The target was a PadR-like family transcriptional regulator from Eubacteriales: MPSDNSLYSGDMTMLILKLLENKDMYGYEMIETLQINSNNMFQFKAGTLYPLLHTLVNQNYLNCCEKEANGKIRKYYSLTSQGKKLLQDKTSIWKKYVKTMASVLEVEVY

The starting antibody Fv, with its heavy chain (HC) and light chain (LC) each numbered sequentially, was: VH: QVQLVQSGAEVKKPGSSVKVSCKASGGTFTDILTHWVRQAPGQGLEWIGRIDPDDGNANYNQKFKGRATITADKSTSTAYMELSSLRSEDTAVYYCARQEFEDDDDDIYWGQGTLVTVSS VL: QIQLTQSPSSLSASVGDRVTITCSASSSVDLIYWYQQKPGKAPKAWIYYNSSLFSGVPSRFSGSGSGTDYTLTISSLQPEDFATYYCQQMGYRTGTFGGGTKVEIK

This is the structural model for those sequences.
């Protein structure tokens, strides 16, 4: 059963940045990769993902360029240096949150 | 090559309801949003709301919340907009507009429009 | 809800003129779409994501802007560009249109 996909409105940004940490991707590649990596717990919808990708480009967290893939020109996204910093900052906050919650709930978290 | 065909013109009395349909041929039914937009005679475009037909999630312009209902039927590739408690100022051409997302190529297709006339 | 104010509401210009239409938002927006509408016809999608042209849109059209101020520019006006142009703020829960700018060719 998937978790509430809306429970962390900023979580979509962190997930996008994480997917792009080591590889440039086009939008459908991100949708597919997240679905696989989360064992179908998370799904990006194109109608939500693409506007957010363009917002992140406008905010200078991502770059966009055209590359050929599978015989088709696609728009690939990559992290900027500001995007890498944002990922680091969001990851740090997330780790602190999880550690704090685990302590309050008296549970073990990997 | 997506074509949107809307239902025909309607004449309605104040206080009644109208339901306009928008049938798509071609394209996909996922990774899309269907918008409803109206245009009163001599006036500009006014957004009514939109629906994601994959999960039925709809959002409305606050002006129409409580009066407008947007639905979709995936099996027939048809979206609907119903407007209740009609008034004379609801006289307008009602358009559906289908936004498709295909690998970051955004395409928007418009229906032909449906004239709804509200008069006694 | 965000309000979009287009300026001018109408203009008249000659073939070959550079035309600029503005769309000002009441608060910051990230993404603006533009539409062209000719009399008696449904609107046509023209510009998306602030500056990207839809397929078939002539390269004399451009979009720019950020924050609260966006523009559509026609670098060299042609007779077929007579139309009304609308901006739209497209968000997850919003779809507000500007009031339109009518372009007439002398």
């Amino acid at each position: 059963m998937p978790s509430d996909n809306s429970l962390y409105s900023g979580d979509m940004t962190m997930l996008i940045l994480k997917l792009l940490e080591n590889k440039d991707m086009y939008g459908y590649e991100m949708i597919e990769t997240l679905q696989i990596n989360s064992n179908n717990m998370f799904q990006f919808k194109a109608g939500t993902l693409y506007p957010l990708l363009h917002t992140l480009v406008n905010q200078n967290y991502l770059n966009c360029c055209e590359k050929e893939a599978n015989g088709k020109i696609r728009k690939y996204y990559s992290l900027t240096s500001q995007g890498k910093k944002l990922l680091q900052d969001k990851t740090s906050i997330w780790k602190k949150y999880v550690k704090t919650m685990a302590s309050v709930l008296e549970v073990e978290v990997y | 090559q997506v074509q949107l065909v809307q239902s025909g013109a309607e004449v309605k009395k104040p206080g009644s309801s109208v339901k306009v349909s928008c049938k798509a041929s071609g394209g996909t039914f996922t990774d899309i949003l269907t918008h409803w937009v109206r245009q009163a005679p001599g006036q500009g475009l006014e957004w009514i709301g939109r629906i994601d037909p994959d999960d039925g999630n709809a959002n409305y312009n606050q002006k129409f919340k409580g009066r407008a209902t947007i639905t979709a039927d995936k099996s027939t590739s048809t979206a609907y907009m119903e407007l209740s408690s009609l008034r004379s100022e609801d006289t307008a051409v009602y358009y559906c507009a289908r936004q498709e997302f295909e690998d970051d190529d955004d395409d928007i297709y418009w229906g032909q429009g449906t004239l709804v006339t509200v008069s006694s | 809800q965000i309000q979009l104010t287009q300026s001018p509401s109408s203009l008249s210009a000659s073939v070959g003129d550079r035309v600029t239409i503005t769309c000002s938002a009441s608060s910051s927006v990230d993404l603006i779409y533009w539409y062209q509408q000719k009399p008696g016809k449904a609107p046509k999608a023209w510009i998306y994501y602030n500056s990207s042209l839809f397929s078939g849109v002539p390269s004399r059209f451009s979009g720019s802007g950020s924050g609260t101020d966006y523009t559509l520019t026609i670098s060299s006006l042609q007779p077929e560009d007579f139309a009304t142009y609308y901006c739209q703020q497209m968000g997850y829960r919003t779809g507000t249109f500007g009031g339109g700018t009518k372009v007439e060719i002398k």

All structures and effects on binding described here were predicted by a model, and none was measured at the bench.

The first variant carried HC T30I, at a CDR-H1 position where threonine had no consistent contact with the target. Predicted affinity was essentially unchanged. Isoleucine found no partner either, which probably explains the indifference, although a salt bridge appeared between HC D103 and target K72. The starting design remained the parent sequence, on which further changes were made.

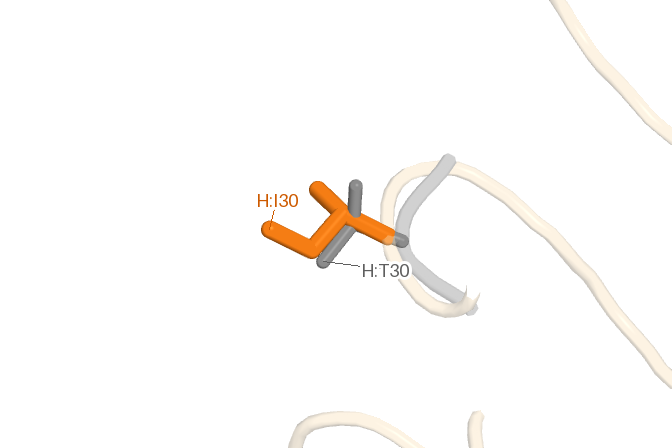
HC T30I, with the old side chain gray and the new one orange; target residues, blue in the close-ups, were too distant to draw here. In every panel, a dashed line is a polar contact in that particular model; some don't hold up in repeat predictions, and the text doesn't count them.

The next variant combined HC T30I with HC E102T in CDR-H3 and LC S52I in CDR-L2. Of the old residues, only HC E102 engaged the target, through a salt bridge to K72. The combination ranked higher and became the parent sequence. HC T102 grazed target Y28 and Y50, LC I52 brushed target H54, and HC D103 now rested against target Y50, while LC D30 lost a backbone hydrogen bond to target N58. A smaller, neutral residue may have helped CDR-H3 settle against the tyrosines, but no single change could be credited.

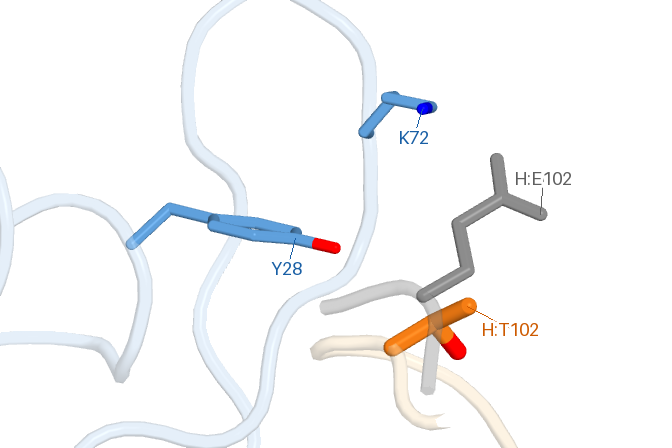
HC E102T, shown with target Y28 and K72.

LC D30N replaced a CDR-L1 aspartate that lay against target T55. Predicted affinity fell steeply, and the change was dropped. The model could no longer place the antibody reliably. Asparagine is nearly the same shape as aspartate, so the loss of negative charge was a likelier cause than fit.

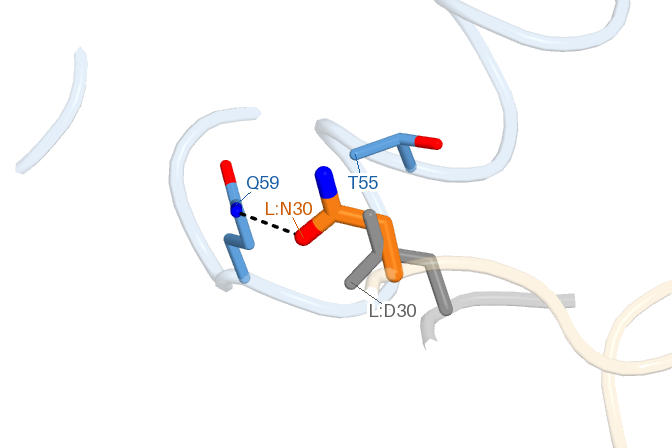
LC D30N, shown with target T55 and Q59.

LC L31T and LC I52V were tried together. The CDR-L1 leucine sat against target P51, and the CDR-L2 isoleucine only just reached target H54. This variant was inferior by the score and was set aside. It gave no dependable binding geometry. Leucine is a good nonpolar partner for a proline ring, and the shorter, more polar threonine may have covered it poorly, though the valine could also have contributed.

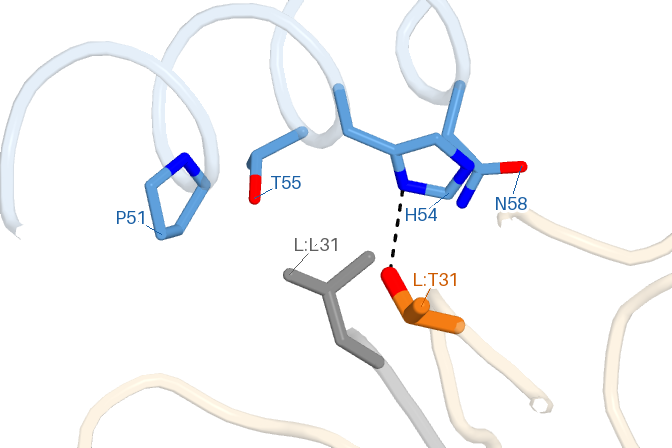
LC L31T, shown with target P51, H54, T55 and N58.

HC Q99R altered a glutamine at the start of CDR-H3 that made no lasting target contact. The variant ranked far lower, so glutamine stayed. The complex was too uncertain for contacts to explain the result. A long, positive side chain might have disturbed the conformation of this acidic loop.

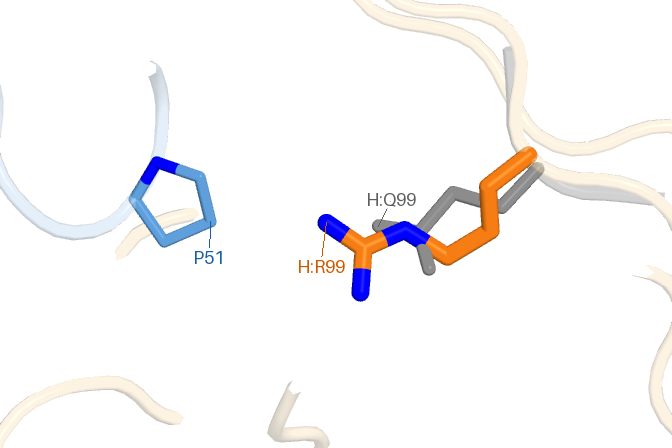
HC Q99R, shown with target P51.

Another variant joined HC P53L in CDR-H2 to LC M90L and LC R93D in CDR-L3. None of the old residues was in regular contact with the target. The ranking hardly moved, and the parent sequence was retained. The new residues also stayed clear, but contacts shifted elsewhere. HC D103 and HC D104 gained salt bridges to target K72 and R74, respectively, and LC Y92 met target K45. Meanwhile, HC D54 lost its salt bridge to that lysine, and HC D31 and HC F101 lost hydrogen bonds to target Y28. The gains and losses may have cancelled.

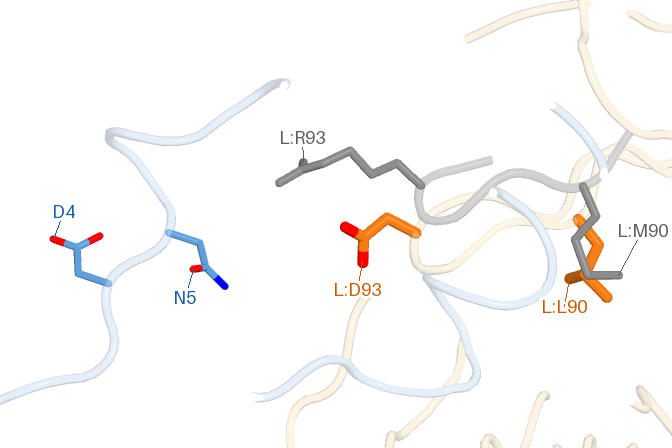
LC R93D and LC M90L, shown with target D4 and N5.

HC D31A in CDR-H1 was then paired with HC D103F in CDR-H3. HC D31 had touched target Y28 and A46 and hydrogen-bonded to the tyrosine. HC D103 had lain among target Y26, Y28 and Y50, with hydrogen bonds to Y50 and the backbone of G27 and Y28, and a salt bridge to R74. The modelled interaction became much stronger, and both changes entered the parent sequence.

HC F103 nestled against target Y26, Y28 and R74, while its main chain hydrogen-bonded to target Y50 and the Y28 backbone. HC A31 kept only a glancing contact with target A46. HC I30 now reached target Y28, HC D104 met target Y26, and HC T102 gained a backbone hydrogen bond to target Y50. HC D54 lost its salt bridge to target K45, and HC F101 its contacts with target Y28 and P51. An aromatic ring plausibly suited a site lined by tyrosines and an arginine, although this variant alone could not separate the two changes.

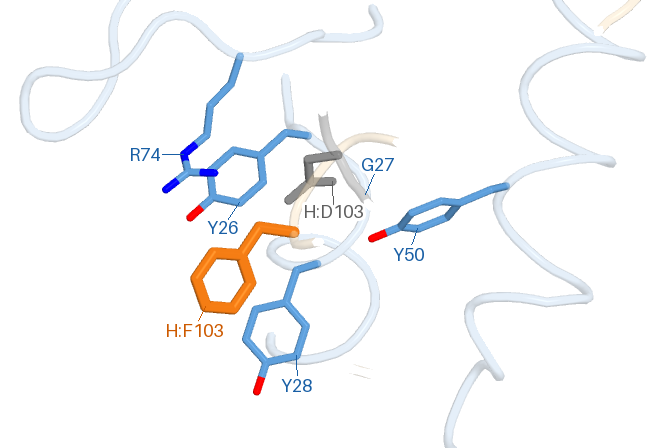
HC D103F, shown with target Y26, G27, Y28, Y50 and R74.

HC F103D put aspartate back in place of the ring lying against target Y26, Y28 and R74, leaving HC A31 as it was. Predicted affinity fell sharply, so phenylalanine was kept. The aspartate hydrogen-bonded to target Y50 and the backbone of G27, Y28 and K75, but the contacts just acquired by HC I30, HC T102 and HC D104 disappeared. This single change isolated the value of phenylalanine. The hydrogen bonds probably could not repay the cost of stripping water from a carboxylate and giving up aromatic packing.

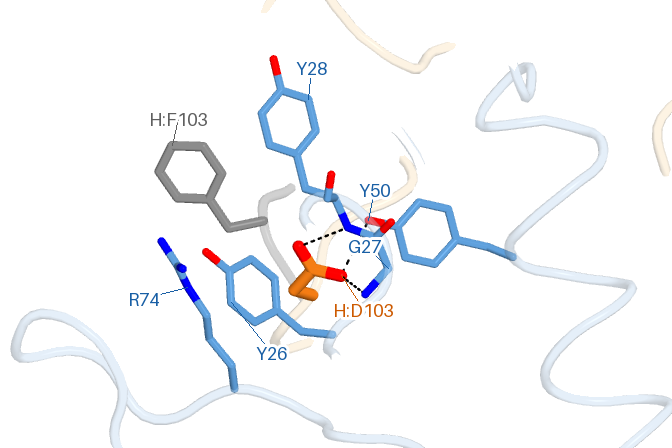
HC F103D, with the old binder laid onto the new pose beside target Y26, G27, Y28, Y50 and R74.

The next changes were HC D104E, LC L31H and LC Y49W. In CDR-H3, HC D104 touched target Y26, formed a salt bridge with R74 and hydrogen-bonded to the K75 backbone. LC L31 and the CDR-L2 residue LC Y49 both covered target P51 and H54. The variant was far inferior by the score and was discarded. No trustworthy arrangement of the complex emerged. Larger or more polar side chains may have disrupted closely fitted sites, but the blame could not be divided.

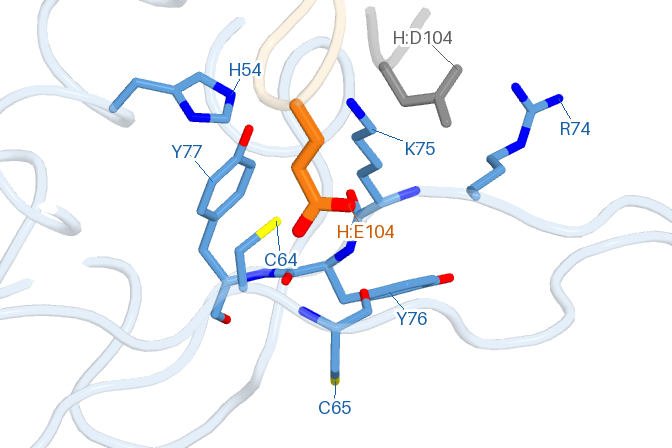
HC D104E, laid onto the earlier design's pose, with target H54, R74, K75 and Y77 among the residues drawn.

HC D105R came with LC Y49L. The CDR-H3 aspartate formed a salt bridge with target K75, and the tyrosine lay over target P51 and H54. Together the changes were expected to hurt binding badly, and neither was kept. The antibody's position became uncertain. Arginine would have set a positive charge beside a lysine, and leucine lacks tyrosine's flat ring, so either could have been responsible.

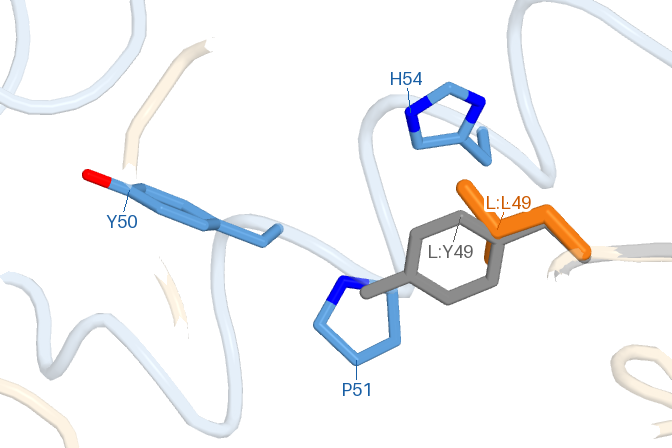
LC Y49L, laid onto the earlier design's pose beside target Y50, P51 and H54.

HC D104G removed the side chain that engaged target Y26, R74 and the K75 backbone. It ranked far below the parent sequence, which stood. The model did not settle on a binding mode. Glycine offers no carboxylate and makes a loop more flexible, and both effects may have mattered.

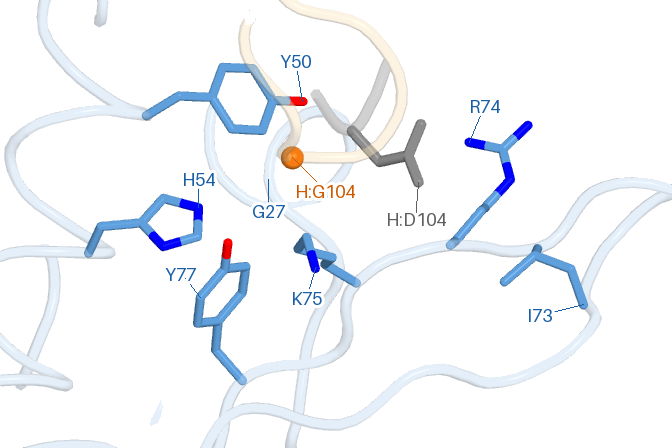
HC D104G, shown with target residues including Y50, I73, R74 and K75.

HC F101R, HC T102M and HC D105G all fell within CDR-H3. The phenylalanine had covered target A46, G47 and Y50, the threonine had a backbone hydrogen bond to target Y50, and the aspartate had paired with target K75. The modelled interaction became much weaker, and the changes were abandoned. New contacts could not be read with confidence. Losing an aromatic contact and a salt bridge was a plausible cause, although none of these changes was tested alone.

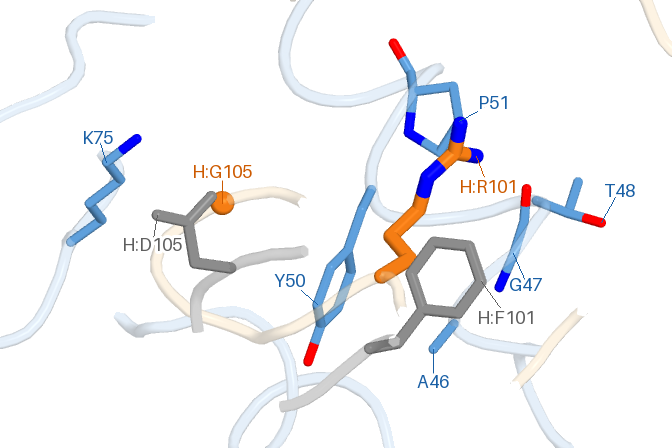
HC F101R and HC D105G, laid onto the earlier design's pose beside target A46, G47, T48, Y50, P51 and K75.

HC D104L placed a nonpolar residue of roughly similar size where aspartate met target Y26, R74 and K75. Predicted affinity fell a long way, and aspartate was retained. There was no reliable complex to inspect. Taken with the glycine result, this suggested that filling the space was insufficient and that the site favored aspartate's charge and hydrogen bonding.

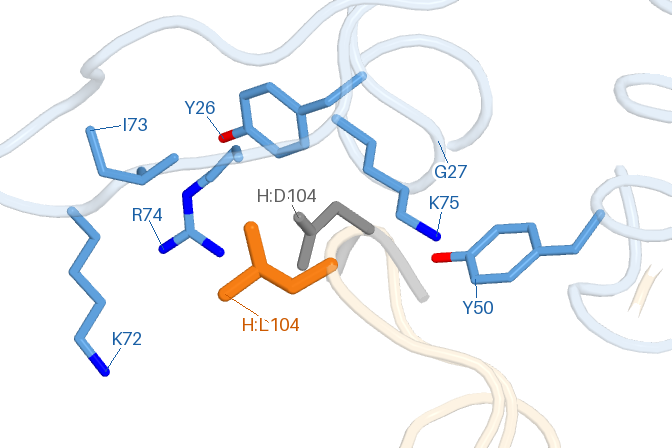
HC D104L, laid onto the earlier design's pose, with target Y26, K72, R74 and K75 among the residues drawn.

HC A31E lengthened the CDR-H1 residue that only skimmed target A46. The variant was superior by the score and became the parent sequence. Glutamate lay along target K45 and A46 and hydrogen-bonded to the backbone of A46 and G47. In CDR-H2, a salt bridge to target K45 passed from HC D55 to HC D54. Target A46 and G47 begin a helix, where exposed backbone NH groups tend to welcome a negative charge. Glutamate probably had the reach for them, whereas the original aspartate had bonded to target Y28.

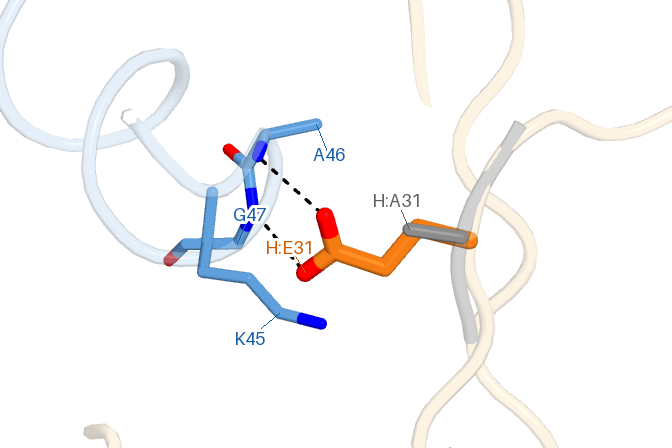
HC A31E, shown with target K45, A46 and G47.

HC Q99R was next tried with LC T94S in CDR-L3. Neither old residue had a stable partner on the target. The pair ranked much lower and was not carried forward. The serine made no consistent contact, and the arginine only grazed target P51. Elsewhere, HC D54 lost its salt bridge to target K45, HC D104 parted from target Y26, and LC L31 from target H54. Given its earlier effect alone, arginine was the likelier cause, perhaps by shifting the surrounding loops.

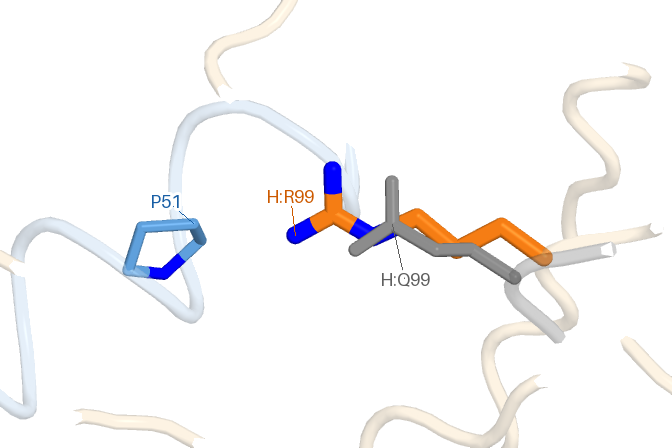
HC Q99R, shown beside target P51.

A further variant combined HC A58T in CDR-H2, LC D30N in CDR-L1 and LC G95S in CDR-L3. Only the aspartate had been in steady contact with the target, at T55. The modelled interaction weakened, and the parent sequence was unchanged. Asparagine still touched target T55 and the other new residues found no partners, so the contacts did not explain the decline.

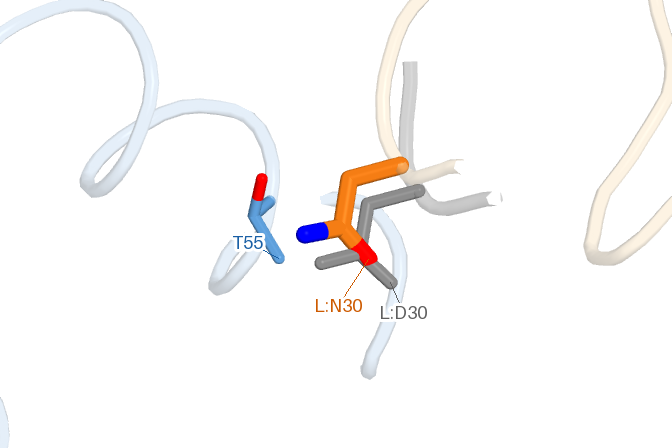
LC D30N, shown with target T55.

LC D30N was then made alone, again replacing the aspartate against target T55. It was expected to hurt binding and was not adopted. The contact with target T55 survived, and the penalty was milder than on the earlier parent sequence. This change could therefore have accounted for the preceding result, possibly through longer-range electrostatics that direct contacts do not reveal.

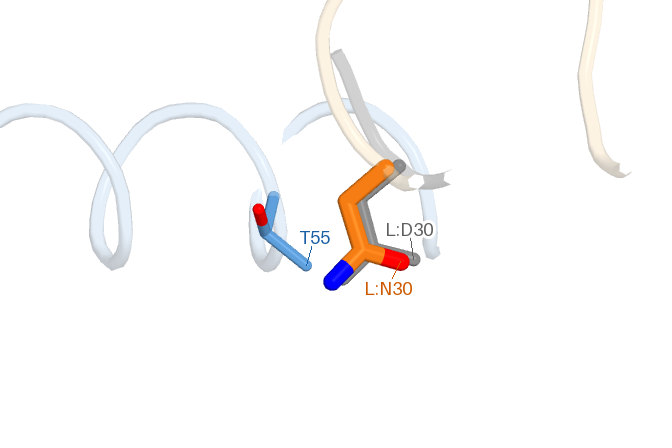
LC D30N, shown beside target T55.

HC Q99R and HC F103D were combined, replacing the glutamine that had no regular target contact and the ring set against target Y26, Y28 and R74. Predicted affinity fell heavily, and neither change was kept. The model could not position the antibody with any certainty. Each change had been costly alone, and their opposite charges apparently provided no rescue.

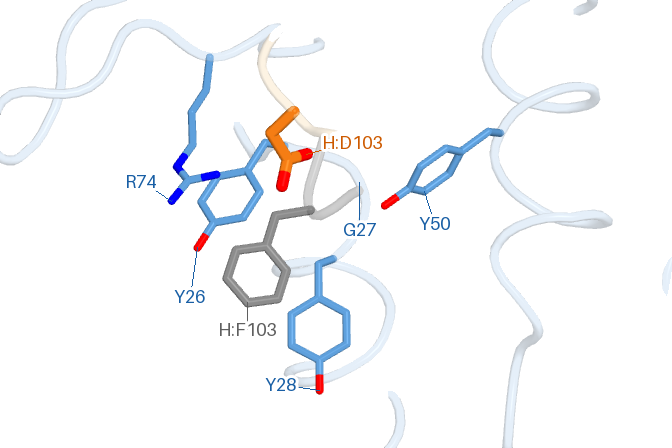
HC F103D, laid onto the earlier design's pose beside target Y26, G27, Y28, Y50 and R74.

The best design overall carried HC T30I, HC D31E, HC E102T, HC D103F and LC S52I relative to the start. It ranked far above the starting antibody, and its interface was predicted with confidence. Its sequence was: VH: QVQLVQSGAEVKKPGSSVKVSCKASGGTFIEILTHWVRQAPGQGLEWIGRIDPDDGNANYNQKFKGRATITADKSTSTAYMELSSLRSEDTAVYYCARQEFTFDDDDIYWGQGTLVTVSS VL: QIQLTQSPSSLSASVGDRVTITCSASSSVDLIYWYQQKPGKAPKAWIYYNSILFSGVPSRFSGSGSGTDYTLTISSLQPEDFATYYCQQMGYRTGTFGGGTKVEIK

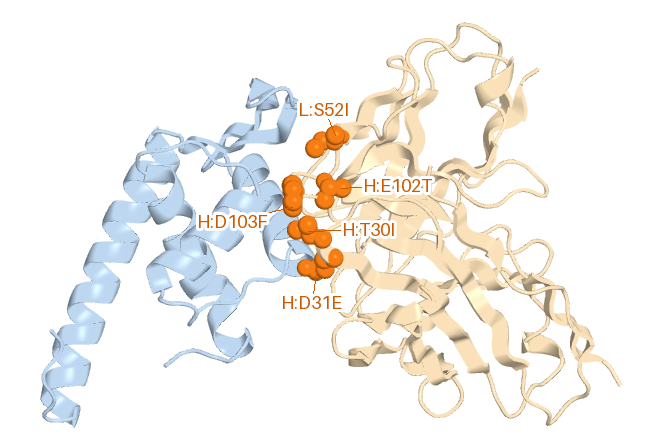
The whole final complex, with the target pale blue, the binder pale orange and the side chains that differ from the start as orange spheres.

The predictions favored a CDR-H3 with aromatic residues followed by acidic ones. The clearest preference was for phenylalanine over aspartate at HC 103, against target Y26, Y28 and R74. Nearby, HC F101 covered target A46, G47 and Y50. Aspartate was favored at HC 104, beside target R74 and the K75 backbone, and HC D105 paired with that lysine's charge. Glutamate at HC 31 suited the start of the target helix at A46 and G47, while HC D52 and HC D54 held target K45.

On the light chain, the favored design kept aspartate at LC 30 near target T55, the nonpolar LC L31 and aromatic LC Y49 over target P51 and H54, and a hydrogen bond from framework residue LC Y48 to target K75. Support for HC F101, HC T102, HC D105, LC L31, LC Y49 and LC I52 was less direct, because those positions changed only in combinations, and HC T30I alone was neutral. The predictions argued most clearly against arginine at HC 99, aspartate at HC 103, glycine or leucine at HC 104, and asparagine at LC 30.